# Side-chain swaps in a minibinder against a bacteriocin immunity protein

The target is a bacteriocin immunity protein from Companilactobacillus.

Target sequence: MKLNDNTEAKRILSELYTDINKAKDLDKEDYAKDFVLKTYNLLNKNYSFQYLFGRLRDDRKVQDVLTKLTNGTEYKESIDQFAHNVGYAIN

Starting binder sequence: SDELEDRYVIEMSELQLMLFRLMDRLENGGDMSEAERRRAQRRIARLNIIMARARRRFRRLLAEEEAAAAQQ

This is the structural model for those sequences.
Amino acid sequence: MKLNDNTEAKRILSELYTDINKAKDLDKEDYAKDFVLKTYNLLNKNYSFQYLFGRLRDDRKVQDVLTKLTNGTEYKESIDQFAHNVGYAIN
Amino acid sequence: SDELEDRYVIEMSELQLMLFRLMDRLENGGDMSEAERRRAQRRIARLNIIMARARRRFRRLLAEEEAAAAQQ
Repeated sequence: MKLNDNTEAKRILSELYTDINKAKDLDKEDYAKDFVLKTYNLLNKNYSFQYLFGRLRDDRKVQDVLTKLTNGTEYKESIDQFAHNVGYAIN
Repeated sequence: SDELEDRYVIEMSELQLMLFRLMDRLENGGDMSEAERRRAQRRIARLNIIMARARRRFRRLLAEEEAAAAQQ
């Protein structure tokens, strides 16, 4: 993903944040929502996509929420794609 | 086309800046009341809808451009 990778990463995380927030019964103590929020804010610093999205992929509680979430499979696929992206988040 | 992509990038950058400010406040805002948090979350949801509409418009215009080029 050459063009708009940073824009797409921000989009995925902001949409995921909103979808988790609407499904509060799936997210104990706002754990997954807050994890996604932190990841979004780290995109504005110079971290690798592999690091940022790898953390999401590897967190069991986040993954449990994604399994129950409407469109959760699409989010898992997008997270996996970015977790293997060698690029870096820009600004 | 590069012109079409540039216009899309400008529009999305403006919306992304608004999103950034809200997300930063939600994490780092300190004194945010629960009502203020819910308002910020509603604004984020609205911005996501606006951005989704812009993305669909961009994809449609790009597809129309490519179809027109293929007919020449």

All structures and effects on binding described here are computed predictions, plausible guesses rather than measurements.

## Contacts along both binder helices

How does the variant with binder swaps L26K and R55K stack up against the starting design? Far behind it in predicted binding. L26, in the binder's first helix, rests against target Y17 and L37, while R55, in the second, forms a salt bridge with target E15 and lies against the like-charged R11. The variant has no reliable placement on the target. Lysine keeps the charge at 55 but brings a new one to the hydrophobic contact at 26, which seems the likelier problem.

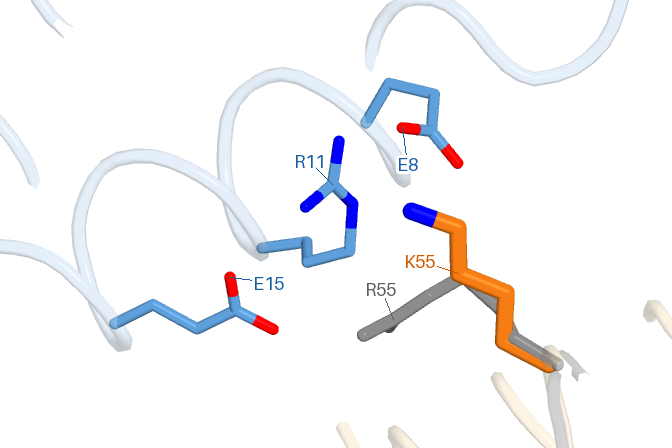
R55K overlaid on the earlier pose near target E8, R11 and E15, with the old side chain gray, the new one orange and target residues blue. These views use one predicted model apiece and draw its polar contacts as dashes; the text follows the consensus of the predictions, so the two can differ.

Following Q16D and L26V, how does the binder compare with the starting design? It is predicted to bind far worse. Binder Q16 only grazes target T7, K10 and Y40, and although aspartate might suit the nearby lysine, no dependable complex emerges. Valine is shorter than leucine and less suited to a helix, so it may fail to cover target Y17 and L37.

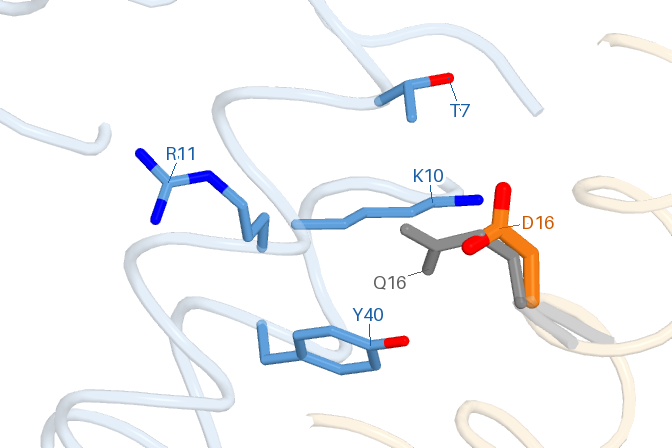
Q16D beside target T7, K10, R11 and Y40.

If we introduce M23S and A45H, should we expect the binder to improve? No, expect a steep decline. Binder M23 sits at the center of the interface, among target S14, Y17, L37 and Y40, whereas A45 just brushes target T18. The variant's position is uncertain. Serine would probably leave the central patch unfilled, and histidine may crowd the edge.

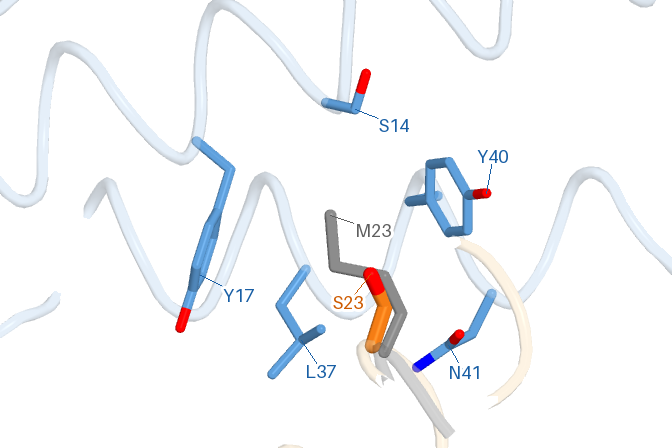
M23S overlaid on the earlier pose, among target S14, Y17, L37, Y40 and N41.

Might the variant with D24Y and N48L bind more poorly? Yes, far poorer binding is expected. Binder D24 hardly meets target N41, but N48 hydrogen bonds to target T18 and to S14, including its backbone. Leucine is similar in size to asparagine, yet its side chain can make none of these bonds, which may be why the variant finds no settled position.

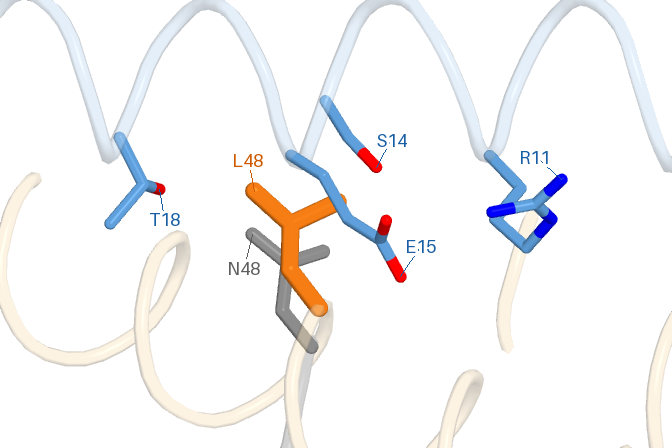
N48L overlaid on the earlier pose, with target R11, S14, E15 and T18.

Is the pairing of Q41E and A45I favorable or unfavorable for binding? Unfavorable, according to the prediction. Binder E41 keeps the glutamine's hydrogen bonds to target Y17 and N21 and adds a salt bridge to K33, but no longer packs against Y17 and N21. Binder I45 reaches target T18 and K22, and binder E5, Y8 and I44 gain contacts with target M1, L3 and Y17, respectively. The lost packing may matter, but the contacts do not readily explain the decline.

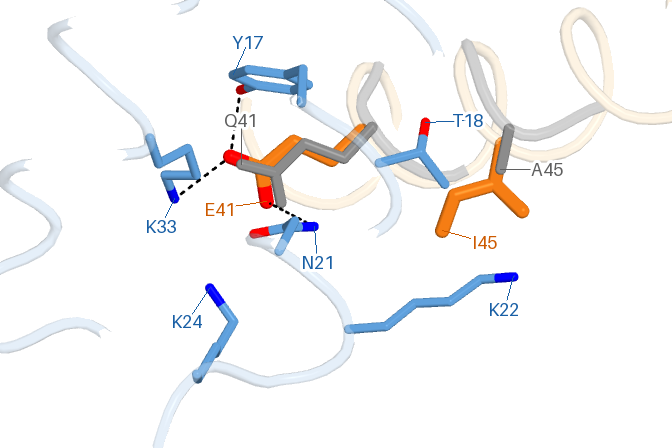
Q41E and A45I with target Y17, T18, N21, K22, K24 and K33.

## Around target Y40 and Y17

How does the variant with L19Y and F20T measure up to the starting design, still the best design so far? Its predicted binding is far weaker. Binder L19 lies against target S14 and Y40, and F20 against target N44. With both replaced, the binder cannot be placed with confidence. Tyrosine may be too bulky for the leucine's space, and threonine may weaken the helix.

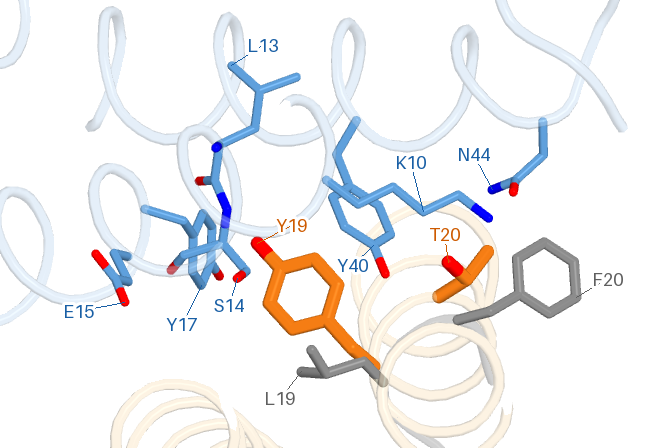
L19Y and F20T overlaid on the earlier pose, with target K10, L13, S14, E15, Y17, Y40 and N44.

After Q16F and Q41E, how does binding compare? It is modelled as far worse, with no clear docking arrangement. Binder Q41 originally hydrogen bonds to target Y17 and N21, and glutamate keeps those bonds when paired with A45I. Suspicion therefore leans toward the large ring at binder position 16, where glutamine lightly meets target T7, K10 and Y40, though neither swap is tested alone.

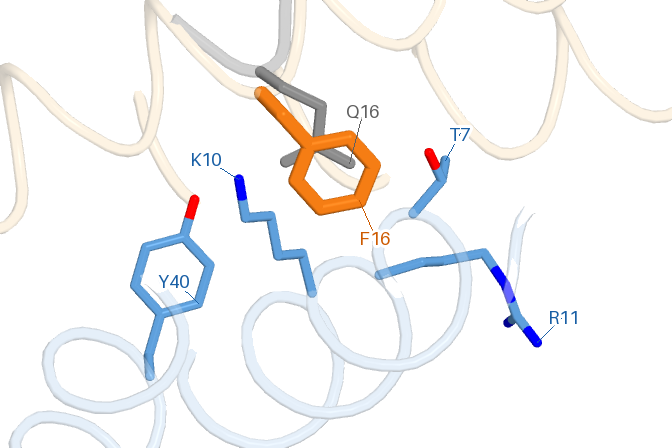
Q16F overlaid on the earlier pose, near target T7, K10, R11 and Y40.

Should we expect L26N with A45V to improve the binder? No, a large drop in binding is expected, and the complex is poorly defined. Asparagine puts a polar amide where binder L26 covers target Y17 and L37, plausibly a poor match for that hydrophobic surface. Valine also replaces a helix-friendly alanine near target T18 and may share the blame.

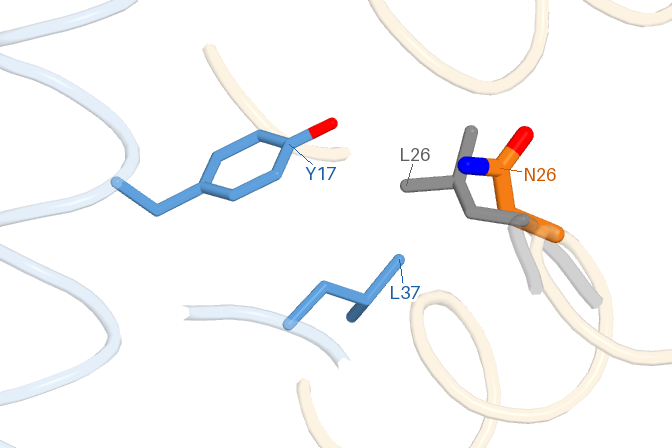
L26N beside target Y17 and L37.

## The rim and its polar contacts

Might E5R with A45V weaken binding? Yes, much weaker binding is predicted. Binder E5 has no lasting contact with the target and A45 only skims target T18, so the contacts do not explain why the variant lacks a reliable placement. Altered charge or the helix cost of a beta-branched valine could contribute.

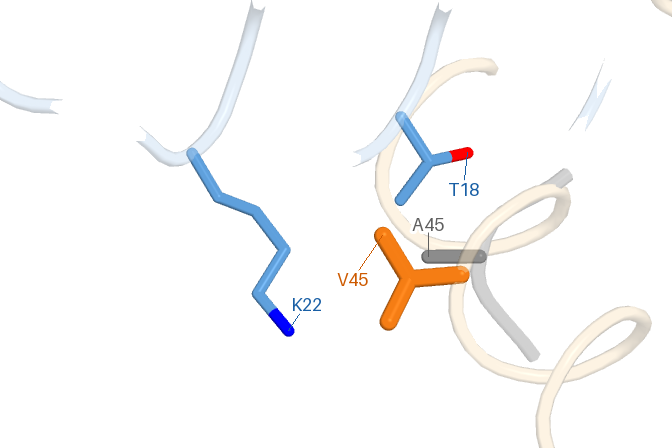
A45V near target T18 and K22.

Are L26Y and E27V together favorable or unfavorable? Strongly unfavorable for predicted binding, leaving no trustworthy complex. Binder E27 lies along target L37, forms a salt bridge with K38 and hydrogen bonds to N41. A valine side chain can supply neither polar link, and tyrosine may fit poorly where binder L26 meets target Y17 and L37.

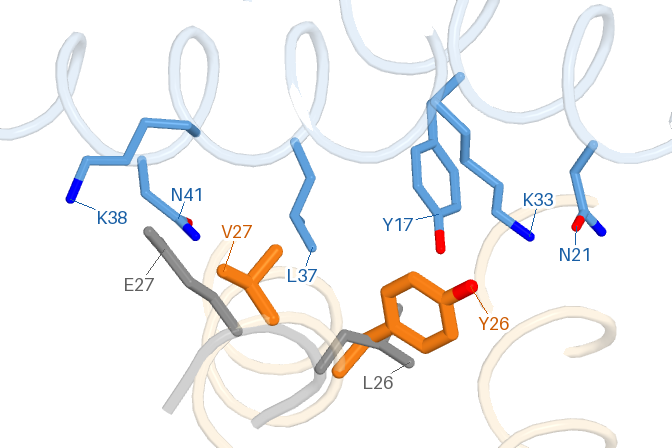
L26Y and E27V overlaid on the earlier pose, with target Y17, N21, K33, L37, K38 and N41.

Where does the variant with Y8H and M12H stand against the starting design? Far behind on computed binding, and without a definite position on the target. Neither binder Y8 nor M12 touches the target consistently, so the contacts offer no explanation. The histidines may make the first helix less stable.

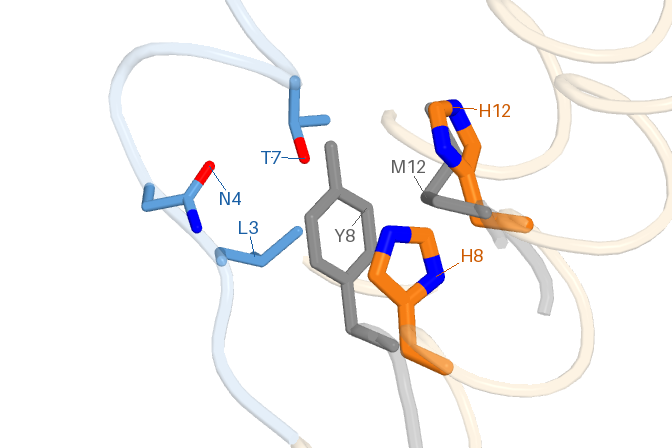
Y8H and M12H near target L3, N4 and T7.

Following A45I and N48H, how does the binder fare? It is predicted to bind far worse, and its placement becomes uncertain. Binder A45 has only glancing contact with target T18, and isoleucine there still allows a defined complex alongside Q41E. The likelier cause is the histidine ring, which may not reproduce the hydrogen bonds from binder N48 to target S14 and T18.

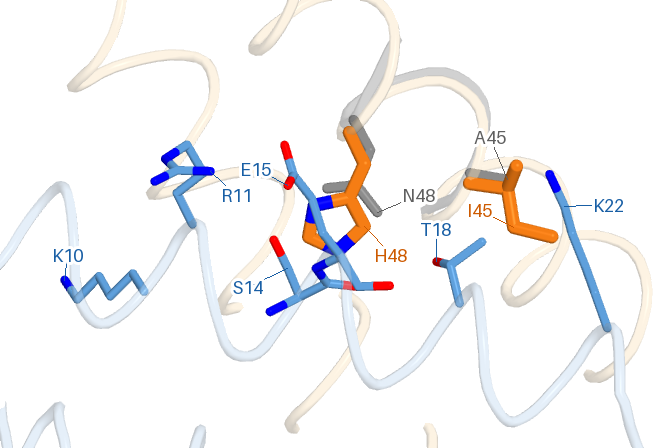
A45I and N48H overlaid on the earlier pose, with target K10, R11, S14, E15, T18 and K22.

If we make D24N and E27D, should binding improve? No, expect a sharp decline. Both swaps look conservative, yet no convincing complex forms in the prediction. Binder D24 scarcely reaches target N41, while E27 engages target L37, K38 and N41. Aspartate keeps the charge at 27 but is one carbon shorter, suggesting that reach matters there.

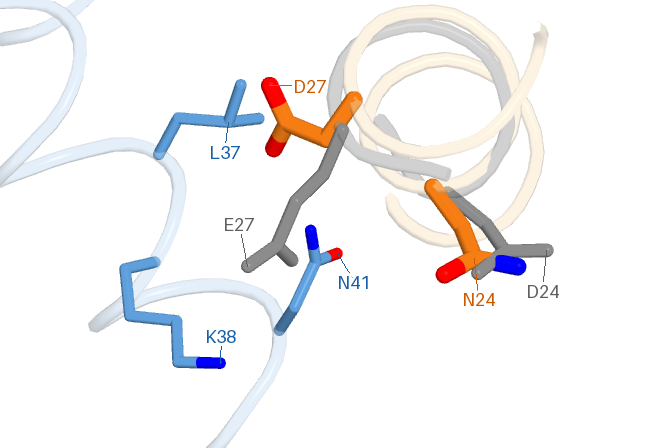
D24N and E27D overlaid on the earlier pose, with target L37, K38 and N41.

## The middle of the first helix

Might the variant with Q16N and M23F bind more poorly? No, it is predicted to bind better, and it becomes the best design so far. Like methionine, binder F23 nestles among target S14, Y17, L37 and Y40, with a backbone hydrogen bond to N41. Binder N16 remains in faint contact with target T7, K10 and Y40. Elsewhere, binder Y8 gains contact with target L3, and E27 stops packing against target K38. The rigid ring may fill the central patch more fully, though its effect cannot be separated from that of Q16N.

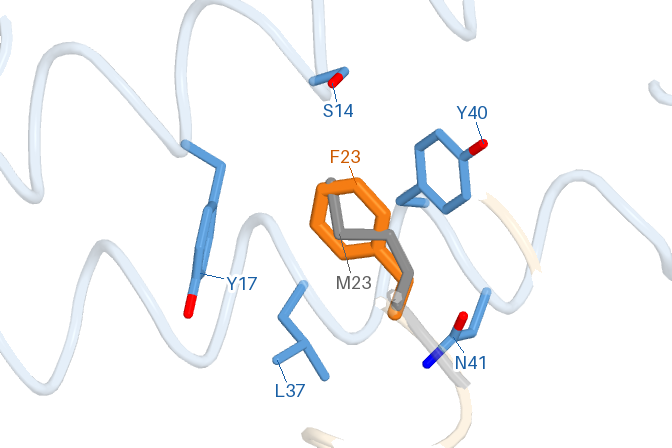
M23F among target S14, Y17, L37, Y40 and N41.

With N16 and F23 carried forward, is adding L19T and L26F favorable or unfavorable? Very unfavorable for modelled binding, with no secure placement. In the best design so far, binder L19 lightly touches target S14 and Y40, and L26 covers target Y17 and L37. Threonine offers less hydrophobic surface, and a second ring close to binder F23 may crowd the patch. Both leucines stay.

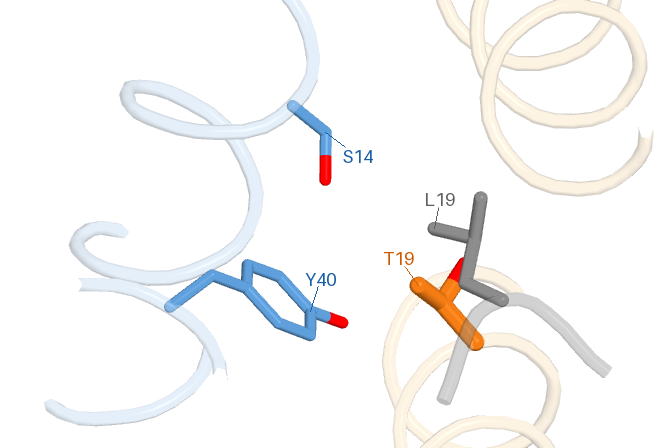
L19T beside target S14 and Y40.

How does the variant with F20D and D24Q stack up against the best design so far? Ahead of it in predicted binding, so both swaps are kept. Binder F20 leans on target N44, whereas D20 forms a salt bridge with target K10 and a hydrogen bond to Y40. Binder Q24 only brushes target N41 and N44, and L19 now packs against target S14. The pair effectively moves a negative charge one helical turn, probably to where the target can better use it.

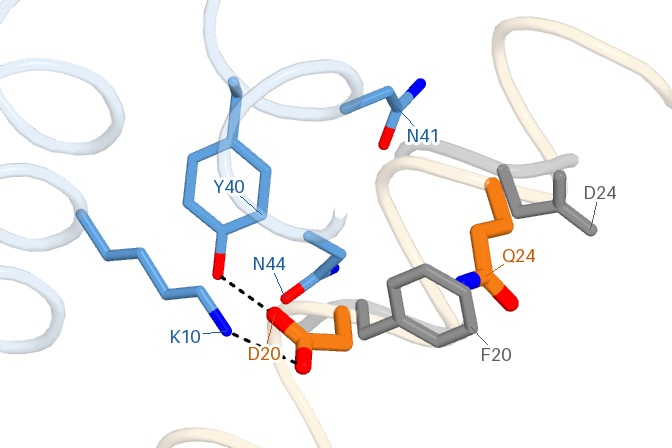
F20D and D24Q with target K10, Y40, N41 and N44.

Following N16Q and F58Y, how does the binder compare with the best design so far? It is expected to bind better, and both swaps carry forward. In the design it is made from, binder N16 hydrogen bonds to target T7. The restored, longer glutamine instead lies against target K10 and hydrogen bonds to Y40, which binder L19 now also packs against. Binder Y58 just reaches target K2, where phenylalanine has no regular contact. The closer fit around target Y40 may explain the gain, though either swap could contribute.

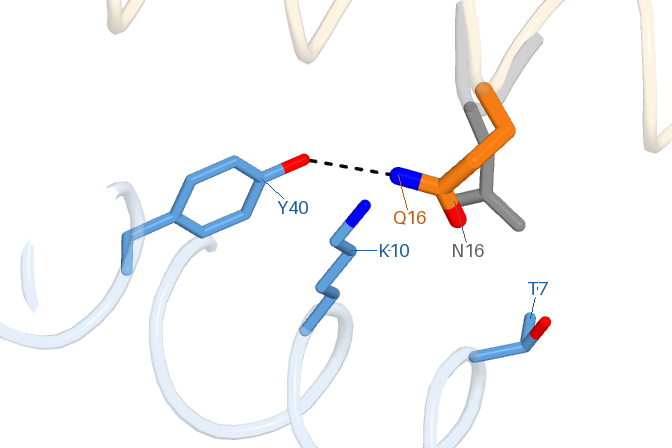
N16Q with target T7, K10 and Y40.

If we introduce D20T and F23P, should we expect an improvement? No, expect far weaker binding, so neither swap is kept. The variant has no well-defined bound position. Threonine cannot replace the salt bridge from binder D20 to target K10. Proline removes the ring that covers target S14, Y17, L37 and Y40, and probably distorts the helix too.

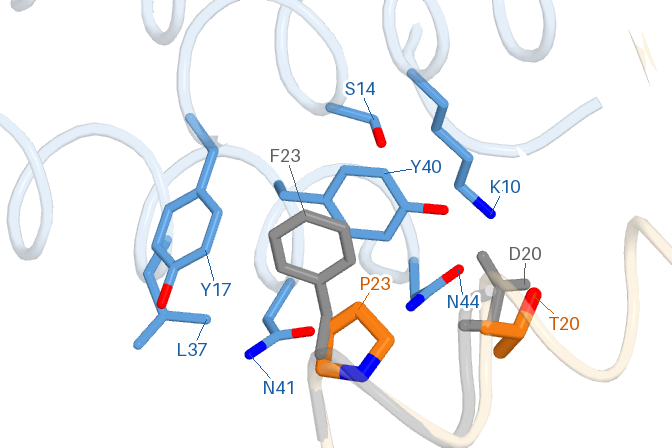
D20T and F23P overlaid on the earlier pose, with target K10, S14, Y17, L37, Y40, N41 and N44.

## The interface as a whole

The best design overall carries F20D, M23F, D24Q and F58Y, with position 16 back at glutamine. It is predicted to bind far better than the starting design, and its interface is modelled with confidence.

Final binder sequence: SDELEDRYVIEMSELQLMLDRLFQRLENGGDMSEAERRRAQRRIARLNIIMARARRRYRRLLAEEEAAAAQQ

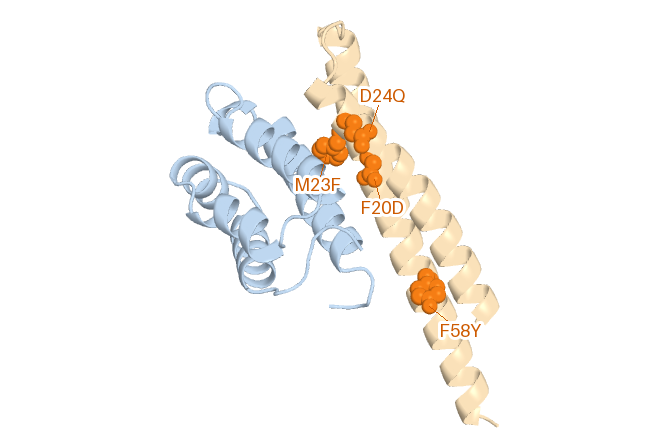
The final complex, with the target pale blue, the binder pale orange and side chains that differ from the start as orange spheres.

What does this target want from a binder? Since the swaps come in pairs, the preferences of single positions are inferred. The predictions favor a hydrophobic center on the first helix: phenylalanine at binder position 23 against target S14, Y17, L37 and Y40, flanked by leucines at 19 and 26.

Around that center, they favor polar side chains of suitable length. Binder Q16 and D20 engage target K10 and Y40, and binder E27 reaches target L37 and N41. On the second helix, binder Q41 hydrogen bonds to target Y17 and N21, N48 bonds to target S14 and T18, and R55 pairs with target E15. Binder Q24 and Y58 make only marginal contact.

The predictions argue against serine or proline at binder position 23, and against charged, polar, smaller or aromatic replacements for L26. Variants that replace L19, Q41 or N48, shorten E27 or enlarge A45 also fall behind. Even binder positions 5, 8 and 12 deserve care, since variants that alter them are predicted to bind far worse although they start with no steady hold on the target.